# Mutating a minibinder against a DUF952 protein

The target was a DUF952 domain-containing protein from Acidimicrobiia.

Target sequence: MPGNLYHAAIPEEWERARIAGSYTVSTRERSLDDEGFIHCSYHHQVEQVANNFYADLPDLMLLEIDPTQLNVAVLDENLDGGDERFPHVYGPVPLHAIVAASPWIRSPDGRYVLDAGD

Starting minibinder: SQVEYNRSRLAKLVAKANSTDDPELKAFAAKMEKEITPVIDEFEKKLNEAGGEYTEEVQDLLDKIARLQRKLHKRIKAWFARQ

Predicted complex (target, then binder):
């Protein structure tokens, strides 16, 4: 794996995962059981995913996942017919593999931007 | 554990197929269960022999399980999409 994986999580679902001990949400309203995998992103992809699927939400949790701590299958796949491959995590993500969980606030112009600035 | 997760996942997919009245889907699920179960068994065996370490061989078996479970799940999803 060339680096960590990223996942835009709904804050309530992240809170449930902290209590449960693992994270099992694939995309908005679709669980690991529903999809068979958790949809993740490489760093350069996560901003577009947030804006494509979560632009109506005022905030998210940006999860950073260390794939070396996962012990699940991570397959780099293009299952939706688009131009890009995405990392798909075929199992629950344990909390110890989530190396950062950062609030990610939508900017006033309605877009998510990774550059936190100051 | 990943062994428990994958056994439970397979059982859930097979039960989903068996909940339908479609004999072809049920037969496909039974065939896939016969194919996937020994791979999960080998994964468990090799993981235990490696002391819980995810060696390349252990990881390859886990990846194979994921691809096979996806094949079963895809067939089930396609069936429900046509209903």
């Amino acid at each position: 794996m060339p680096g960590n994986l990223y996942h835009a999580a709904i804050p309530e679902e992240w809170e449930r995962a902290r209590i449960a001990g693992s994270y099992t949400v694939s995309t908005r309203e679709r669980s690991l059981d529903d999809e068979g995998f958790i949809h993740c992103s490489y760093h350069h992809q996560v901003e577009q995913v947030a804006n494509n699927f979560y632009a109506d939400l005022p905030d998210l949790m940006l999860l950073e996942i260390d794939p070396t701590q996962l012990n699940v299958a991570v397959l780099d796949e293009n299952l939706d017919g688009g131009d890009e491959r995405f990392p798909h995590v075929y199992g629950p993500v344990p909390l110890h593999a989530i190396v950062a969980a950062s609030p990610w606030i939508r900017s006033p112009d309605g877009r998510y931007v990774l550059d936190a600035g100051d | 554990s990943q062994v428990e997760y994958n056994r439970s996942r397979l059982a859930k997919l097979v039960a989903k197929a068996n909940s339908t009245d479609d004999p072809e889907l049920k037969a496909f699920a039974a065939k896939m269960e016969k194919e996937i179960t020994p791979v999960i068994d080998e994964f468990e065996k090799k993981l235990n022999e490696a002391g819980g370490e995810y060696t390349e061989e252990v990881q390859d078996l886990l990846d194979k399980i994921a691809r096979l479970q996806r094949k079963l799940h895809k067939r089930i999803k396609a069936w429900f999409a046509r209903q």

Nothing was tested at the bench, so all structures and effects on binding are a model's predictions.

## 1. Leu62Phe/Arg67Phe

The starting design served as the first template, meaning the best design so far. In its third helix, Leu62 rested against target Val72 and Ala73, and Arg67 grazed target Leu75. For Leu62Phe/Arg67Phe, the predicted binding verdict was strongly unfavorable.

Phe62 reached target Ala73, Leu75 and Tyr90, while Phe67 found no lasting partner. Binder Gln2 gained hydrogen bonds, but binder Tyr54, Gln59 and Asp63 lost contacts, perhaps a cost of accommodating extra bulk.

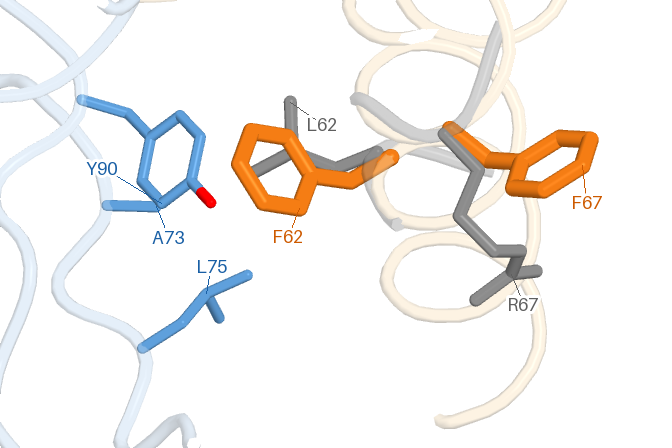
Leu62Phe/Arg67Phe near target Ala73, Leu75 and Tyr90, with old side chains in gray, new ones in orange and target residues in blue. Only one of the repeated predictions is pictured each time, with dashes for its possible hydrogen bonds; the description keeps to bonds found in a majority of the models.

## 2. Gln2Glu/Arg70Lys

Binder Gln2, in the first helix, touched target Asn71 and Val72. Arg70, in the third, formed a salt bridge with target Glu77 and lay against Leu79 and Tyr90. The variant showed much poorer predicted binding.

It could not be placed reliably on the target. Glutamate lacks glutamine's hydrogen-bond donor and lysine has less reach than arginine, so either mutation might have mattered.

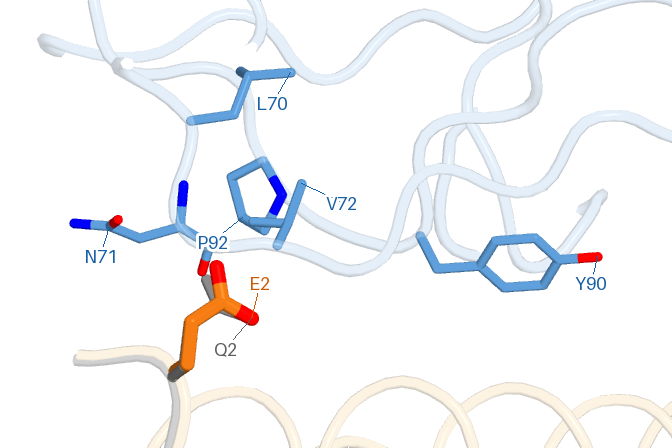
Gln2Glu overlaid on the earlier pose, beside target Asn71, Val72 and Tyr90.

## 3. Tyr5Asp/Lys12Arg

In the binder's first helix, Tyr5 lay against target Leu32, Gly91 and Pro92, and Lys12 paired with target Asp33. Per the model, these mutations probably impaired recognition severely.

No dependable binding mode emerged. Arginine preserved the positive charge, so the likelier cause was trading an aromatic ring for a small acid on a mostly nonpolar patch.

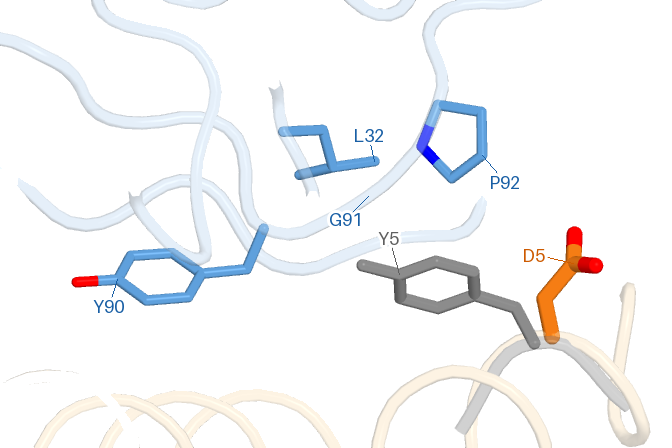
Tyr5Asp with target Leu32, Tyr90, Gly91 and Pro92.

## 4. Tyr5Met/Arg9His

This mutant replaced the same tyrosine along with binder Arg9, which held target Asp33 through a salt bridge and a hydrogen bond to its backbone. It was predicted to bind far less avidly than the template.

Its position on the target was uncertain. Methionine lacks a flat ring and histidine is short and usually neutral, so both attachments may have suffered.

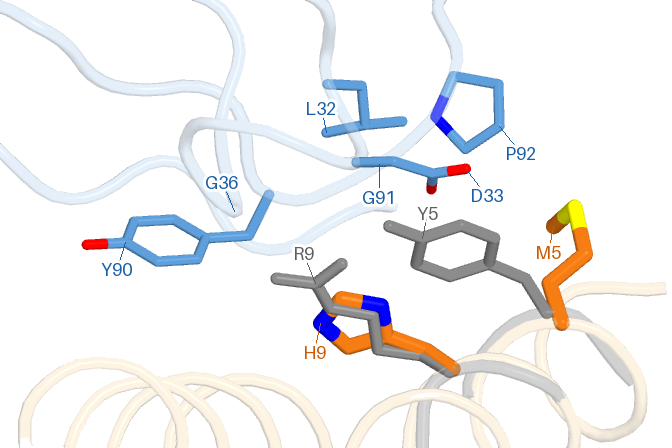
Tyr5Met/Arg9His overlaid on the earlier pose, near target Leu32, Asp33, Gly91 and Pro92.

## 5. Lys71Glu/Ala78Glu

Lys71 and Ala78, in the binder's third helix, had no persistent contact with the target. According to the model, making both glutamate probably enhanced recognition, and this mutant became the template.

Neither glutamate engaged the target, so contacts did not explain the gain. An effect on the helix's own charge balance was one possibility.

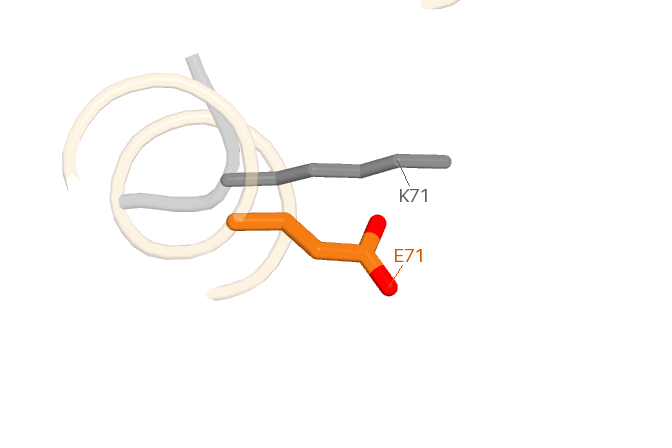
Lys71Glu, with no target residue near enough to draw.

## 6. Arg70Asp/Lys77Glu

Binder Arg70 still paired with target Glu77, while binder Lys77, farther along the helix, brushed target Glu35. Introducing acids at both positions was predicted to lower binding sharply.

The model settled on no clear complex. Both charge reversals faced acidic target residues, making repulsion a plausible cause.

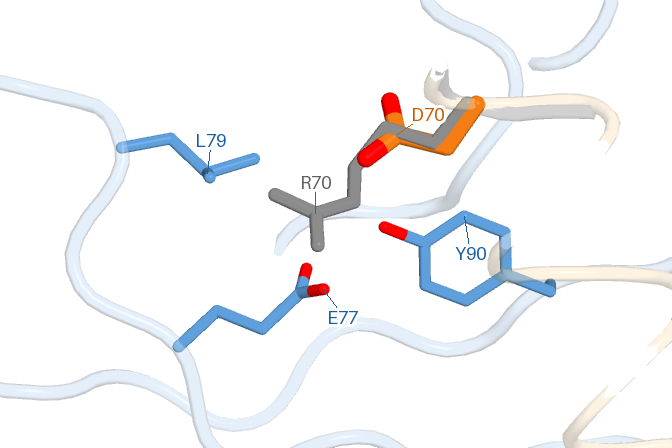
Arg70Asp overlaid on the earlier pose, with target Glu77, Leu79 and Tyr90.

## 7. Tyr54Gly/Ala66Ser

Tyr54, in a binder loop, leaned on target Asn71, and Ala66 in the third helix met target Tyr90. The computed verdict on binding was heavily unfavorable.

No trustworthy placement was found. Glycine may have loosened the loop, while serine put a hydroxyl where a nonpolar methyl had faced the ring.

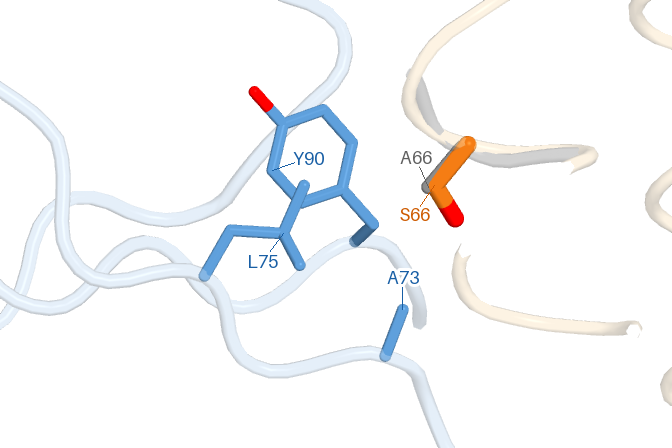
Ala66Ser overlaid on the earlier pose, near target Ala73, Leu75 and Tyr90.

## 8. Gln2Ile/Arg70Gln

Binder Gln2 touched target Val72, and binder Arg70 spanned target Glu77, Leu79 and Tyr90. The variant showed far poorer binding in the model.

Ile2 stayed on Val72, and Gln70 kept Leu79 and Tyr90 but lost the salt bridge. Binder Tyr54 gained a hydrogen bond to the target backbone as binder Gln59 lost one. Losing the charge pair, or the amide at position 2, could have been responsible.

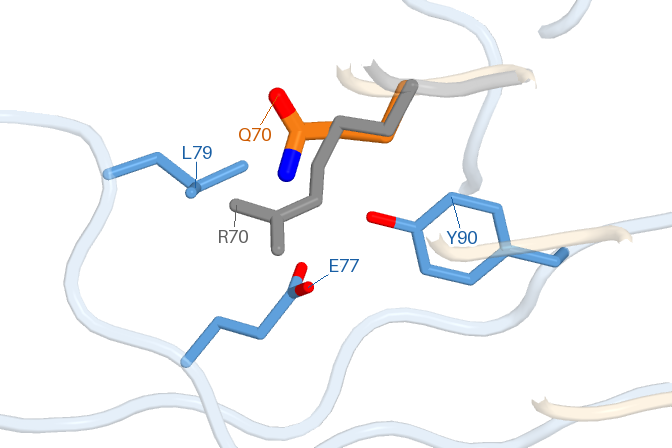
Arg70Gln with target Glu77, Leu79 and Tyr90.

## 9. Gln2Leu/Arg67Ile

Here binder Gln2, beside target Val72, changed together with binder Arg67, which rested on target Leu75. Predicted binding deteriorated greatly.

Leu2 touched target Asn71 and Val72, but Ile67 had no stable partner. Binder Asp63 and Arg70 also let go of target Leu75 and Leu79, respectively, suggesting that thinner packing along the third helix contributed.

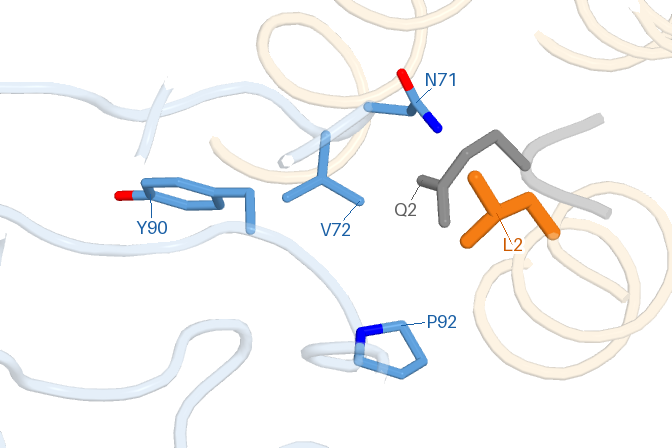
Gln2Leu among target Asn71, Val72, Tyr90 and Pro92.

## 10. Gln2Tyr/Tyr5Ile

These mutations added a ring at binder position 2, next to target Val72, and removed the one covering target Leu32, Gly91 and Pro92. The variant was expected to bind much less avidly than the template.

It docked in no convincing way. Branched isoleucine was probably a poor substitute for a flat ring, though Tyr2 may also have crowded its site.

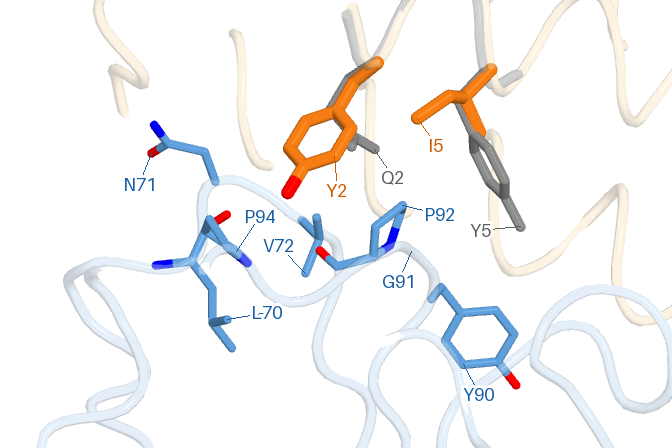
Gln2Tyr/Tyr5Ile overlaid on the earlier pose, near target Asn71, Val72, Gly91 and Pro92.

## 11. Tyr54Ser/Arg67Tyr

Binder Tyr54 and Arg67 lay against target Asn71 and Leu75, respectively. Per the model, replacing them probably weakened recognition a great deal.

Ser54 only skimmed Asn71 and Tyr67 made no sustained contact, although binder Leu62 now reached Asn71. Reduced packing at both mutated sites was a likely reason.

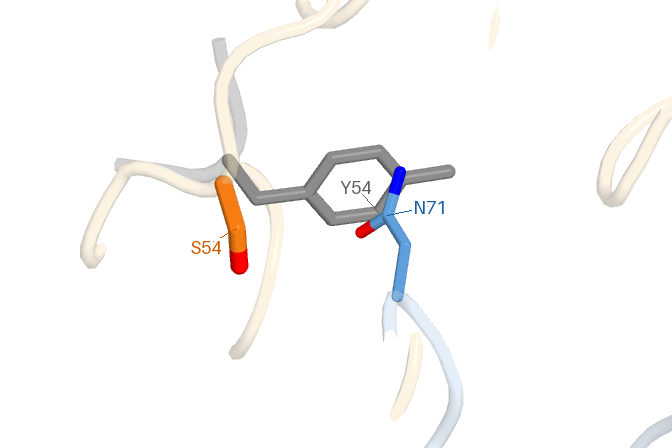
Tyr54Ser beside target Asn71.

## 12. Ala66Gln/Arg70Met

Binder Ala66 and Arg70 both touched target Tyr90, and the arginine also bridged to target Glu77. Introducing Ala66Gln/Arg70Met was predicted to leave binding roughly intact, and the template was retained.

The binder shifted. Gln66 kept Tyr90 and hydrogen-bonded to the backbone of target Gly36, Met70 met target Glu35 and Gly36, and binder Gln2 gained hydrogen bonds to the target backbone. These gains may have offset the loss of the salt bridge and of contacts elsewhere.

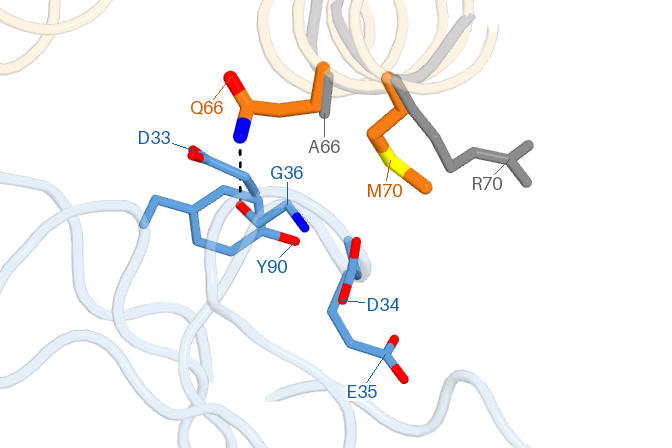
Ala66Gln/Arg70Met with the old binder overlaid, near target Glu35, Gly36 and Tyr90.

## 13. Leu62Asn/Ala66Asp

Binder Leu62 sat against target Val72 and Ala73, a helical turn from where Ala66 met target Tyr90. For this pair, the modelled binding verdict was very unfavorable.

The complex could not be modelled with confidence. Burying an amide and an acid against this largely nonpolar surface would probably carry a steep cost in shedding water.

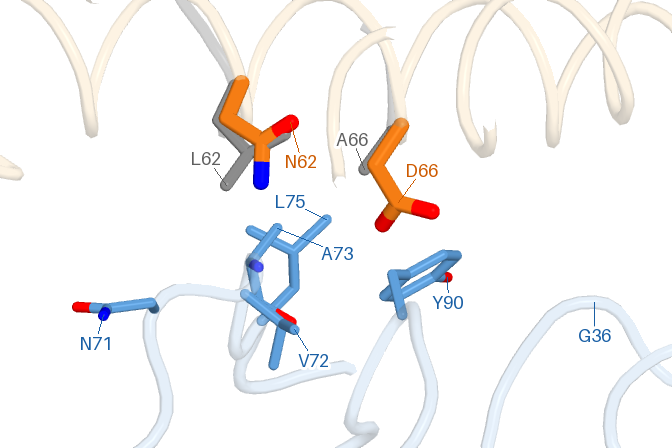
Leu62Asn/Ala66Asp overlaid on the earlier pose, with target Val72, Ala73, Leu75 and Tyr90.

## 14. Tyr54Trp/Leu62Phe

This mutant enlarged binder Tyr54, on target Asn71, and binder Leu62, on target Val72 and Ala73. It showed much poorer computed binding.

The binder moved, bringing Trp54 onto target Ala73 and Phe62 onto target Leu75 and Tyr90. Binder Gln2 gained hydrogen bonds, but binder Gln59, Asp63 and Ala66 lost contacts. The resemblance to the first mutant suggested that phenylalanine was too bulky here, though it was never tried alone.

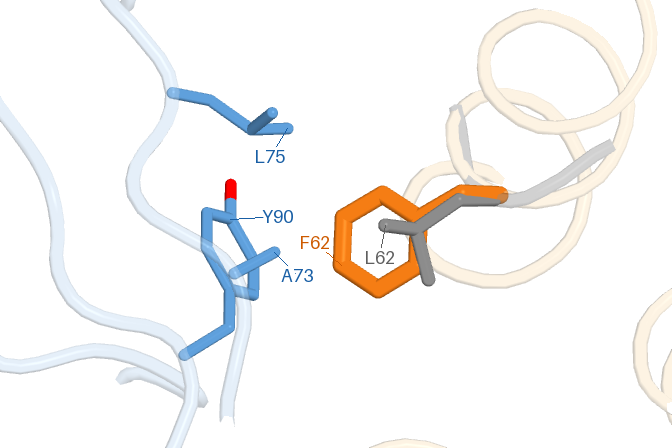
Leu62Phe with the old binder overlaid, near target Ala73, Leu75 and Tyr90.

## 15. Tyr5Trp/His73Gln

Binder Tyr5 covered target Leu32, Gly91 and Pro92, while His73 in the third helix touched target Glu35. Predicted binding improved, and the mutant became the template.

Trp5 kept the tyrosine's partners and added target Tyr90. Gln73 lay against target Asp33 and hydrogen-bonded to Asp34. As the binder shifted, its Gln2 bonded to the backbone of target Ala73 and Tyr90, while its Tyr54, Gln59 and Leu62 gave up contacts with target Asn71 or Val72. The broader ring and the new hydrogen bonds may both have helped.

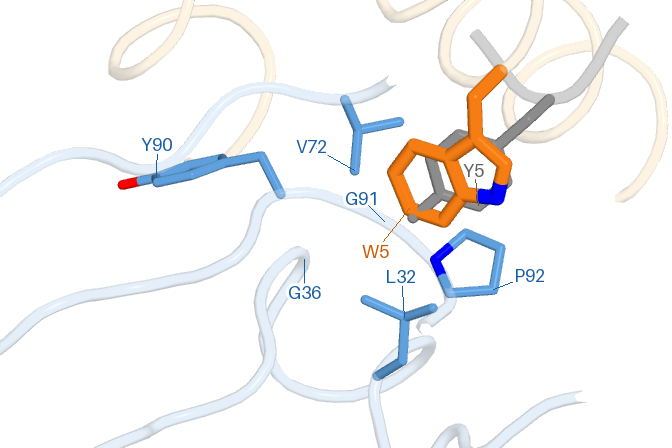
Tyr5Trp with target Leu32, Tyr90, Gly91 and Pro92.

## 16. Leu62Ala/Asp63Arg

Binder Leu62 now rested on target Leu75 and Tyr90. Its neighbor Asp63 hydrogen-bonded to that tyrosine but sat near the like charge of target Glu77. The variant was predicted to bind far less avidly than the template.

The binder moved again, leaving Ala62 on target Ala73 and Arg63 on Leu75, with no bridge to Glu77. Binder Lys12 and Tyr54 gained contacts while Gln2 and Arg9 lost some. Shrinking the leucine may have removed a support for the previous arrangement.

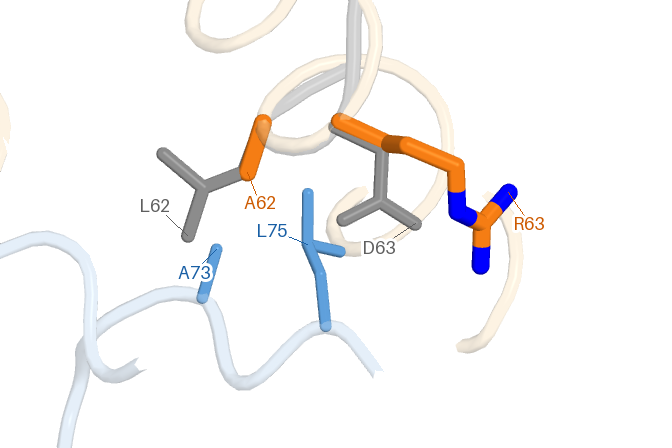
Leu62Ala/Asp63Arg with the old binder overlaid, near target Ala73 and Leu75.

## 17. Leu13Lys/Asp63Arg

Binder Asp63, near target Glu77, again became arginine, this time alongside a change at Leu13, a first-helix residue with no regular target partner. Per the model, the pair probably enhanced recognition, and it was carried into the template.

Arg63 formed a salt bridge with Glu77, while binder Lys13 and Arg9 both bridged to target Asp33. With Leu62 in place, arginine apparently turned a repulsion into an attraction.

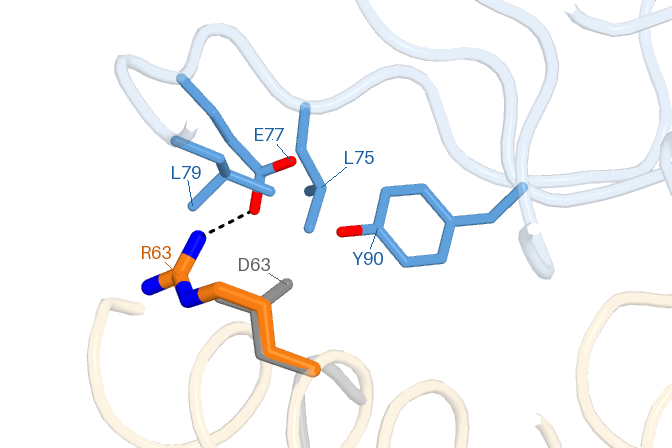
Asp63Arg with target Leu75, Glu77, Leu79 and Tyr90.

## 18. Lys13Leu/Lys46Arg

Binder Lys13, paired with target Asp33, reverted to leucine, and Lys46, which made no lasting target contact from the second helix, became arginine. Introducing both was expected to leave binding about the same, and the template stayed.

Neither new residue engaged the target, and binder Arg63 now lay near the like charge of target Arg85. The Lys13 bridge thus seemed dispensable, pointing to Asp63Arg as the main source of the previous gain.

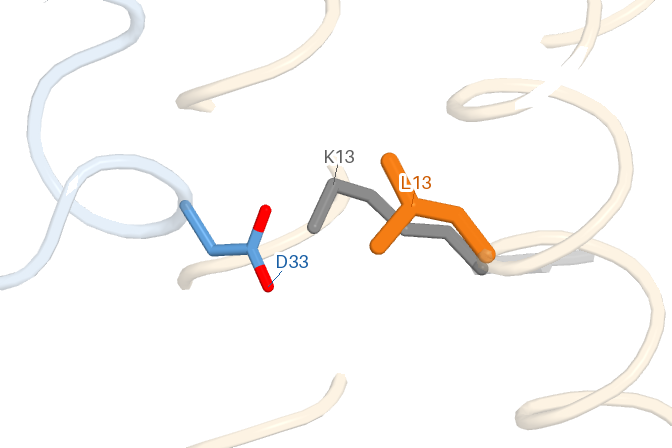
Lys13Leu beside target Asp33.

## What this target wants from a binder

The best design was mutant 17, carrying Tyr5Trp/Leu13Lys/Asp63Arg/Lys71Glu/His73Gln/Ala78Glu. It was predicted to bind far better than the starting design, with a confidently modelled interface.

Final sequence: SQVEWNRSRLAKKVAKANSTDDPELKAFAAKMEKEITPVIDEFEKKLNEAGGEYTEEVQDLLRKIARLQRELQKRIKEWFARQ

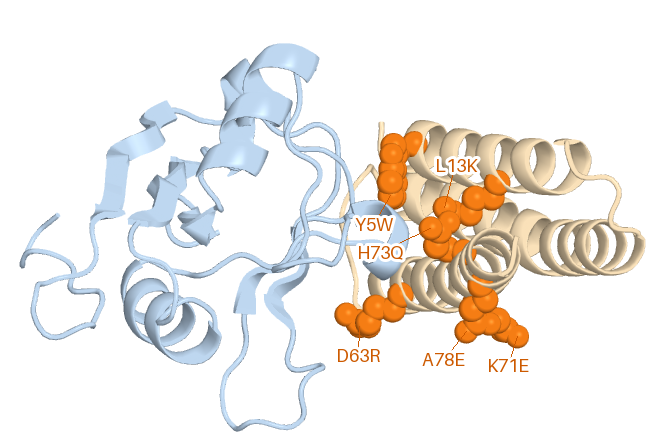
The final complex, with the target in pale blue, the binder in pale orange and mutated side chains as orange spheres.

On the binder's first helix, the predictions favored a large aromatic at position 5, covering target Leu32 and Tyr90 through Pro92. They also favored glutamine at 2 to hydrogen-bond with the target backbone, and arginine at 9 to hold target Asp33.

On the third helix, they favored leucine at 62 against target Leu75 and Tyr90, with alanine at 66 alongside. The target's acidic residues suited basic or polar partners: arginine at 63 for target Glu77 and glutamine at 73 for target Asp34. Binder Arg70 ended up against target Glu35, and its replacement was tolerated only in Ala66Gln/Arg70Met. Tyrosine remained the preferred loop residue at 54, and glutamates at 71 and 78 helped as a pair without steady target contact.

The predictions argued against nonaromatic residues at 5, replacements for Gln2, larger, smaller or polar residues at 62, hydrophobic or aromatic swaps at 67, and acids facing the target's acids. Because mutations came in pairs, each single-position preference remains an inference.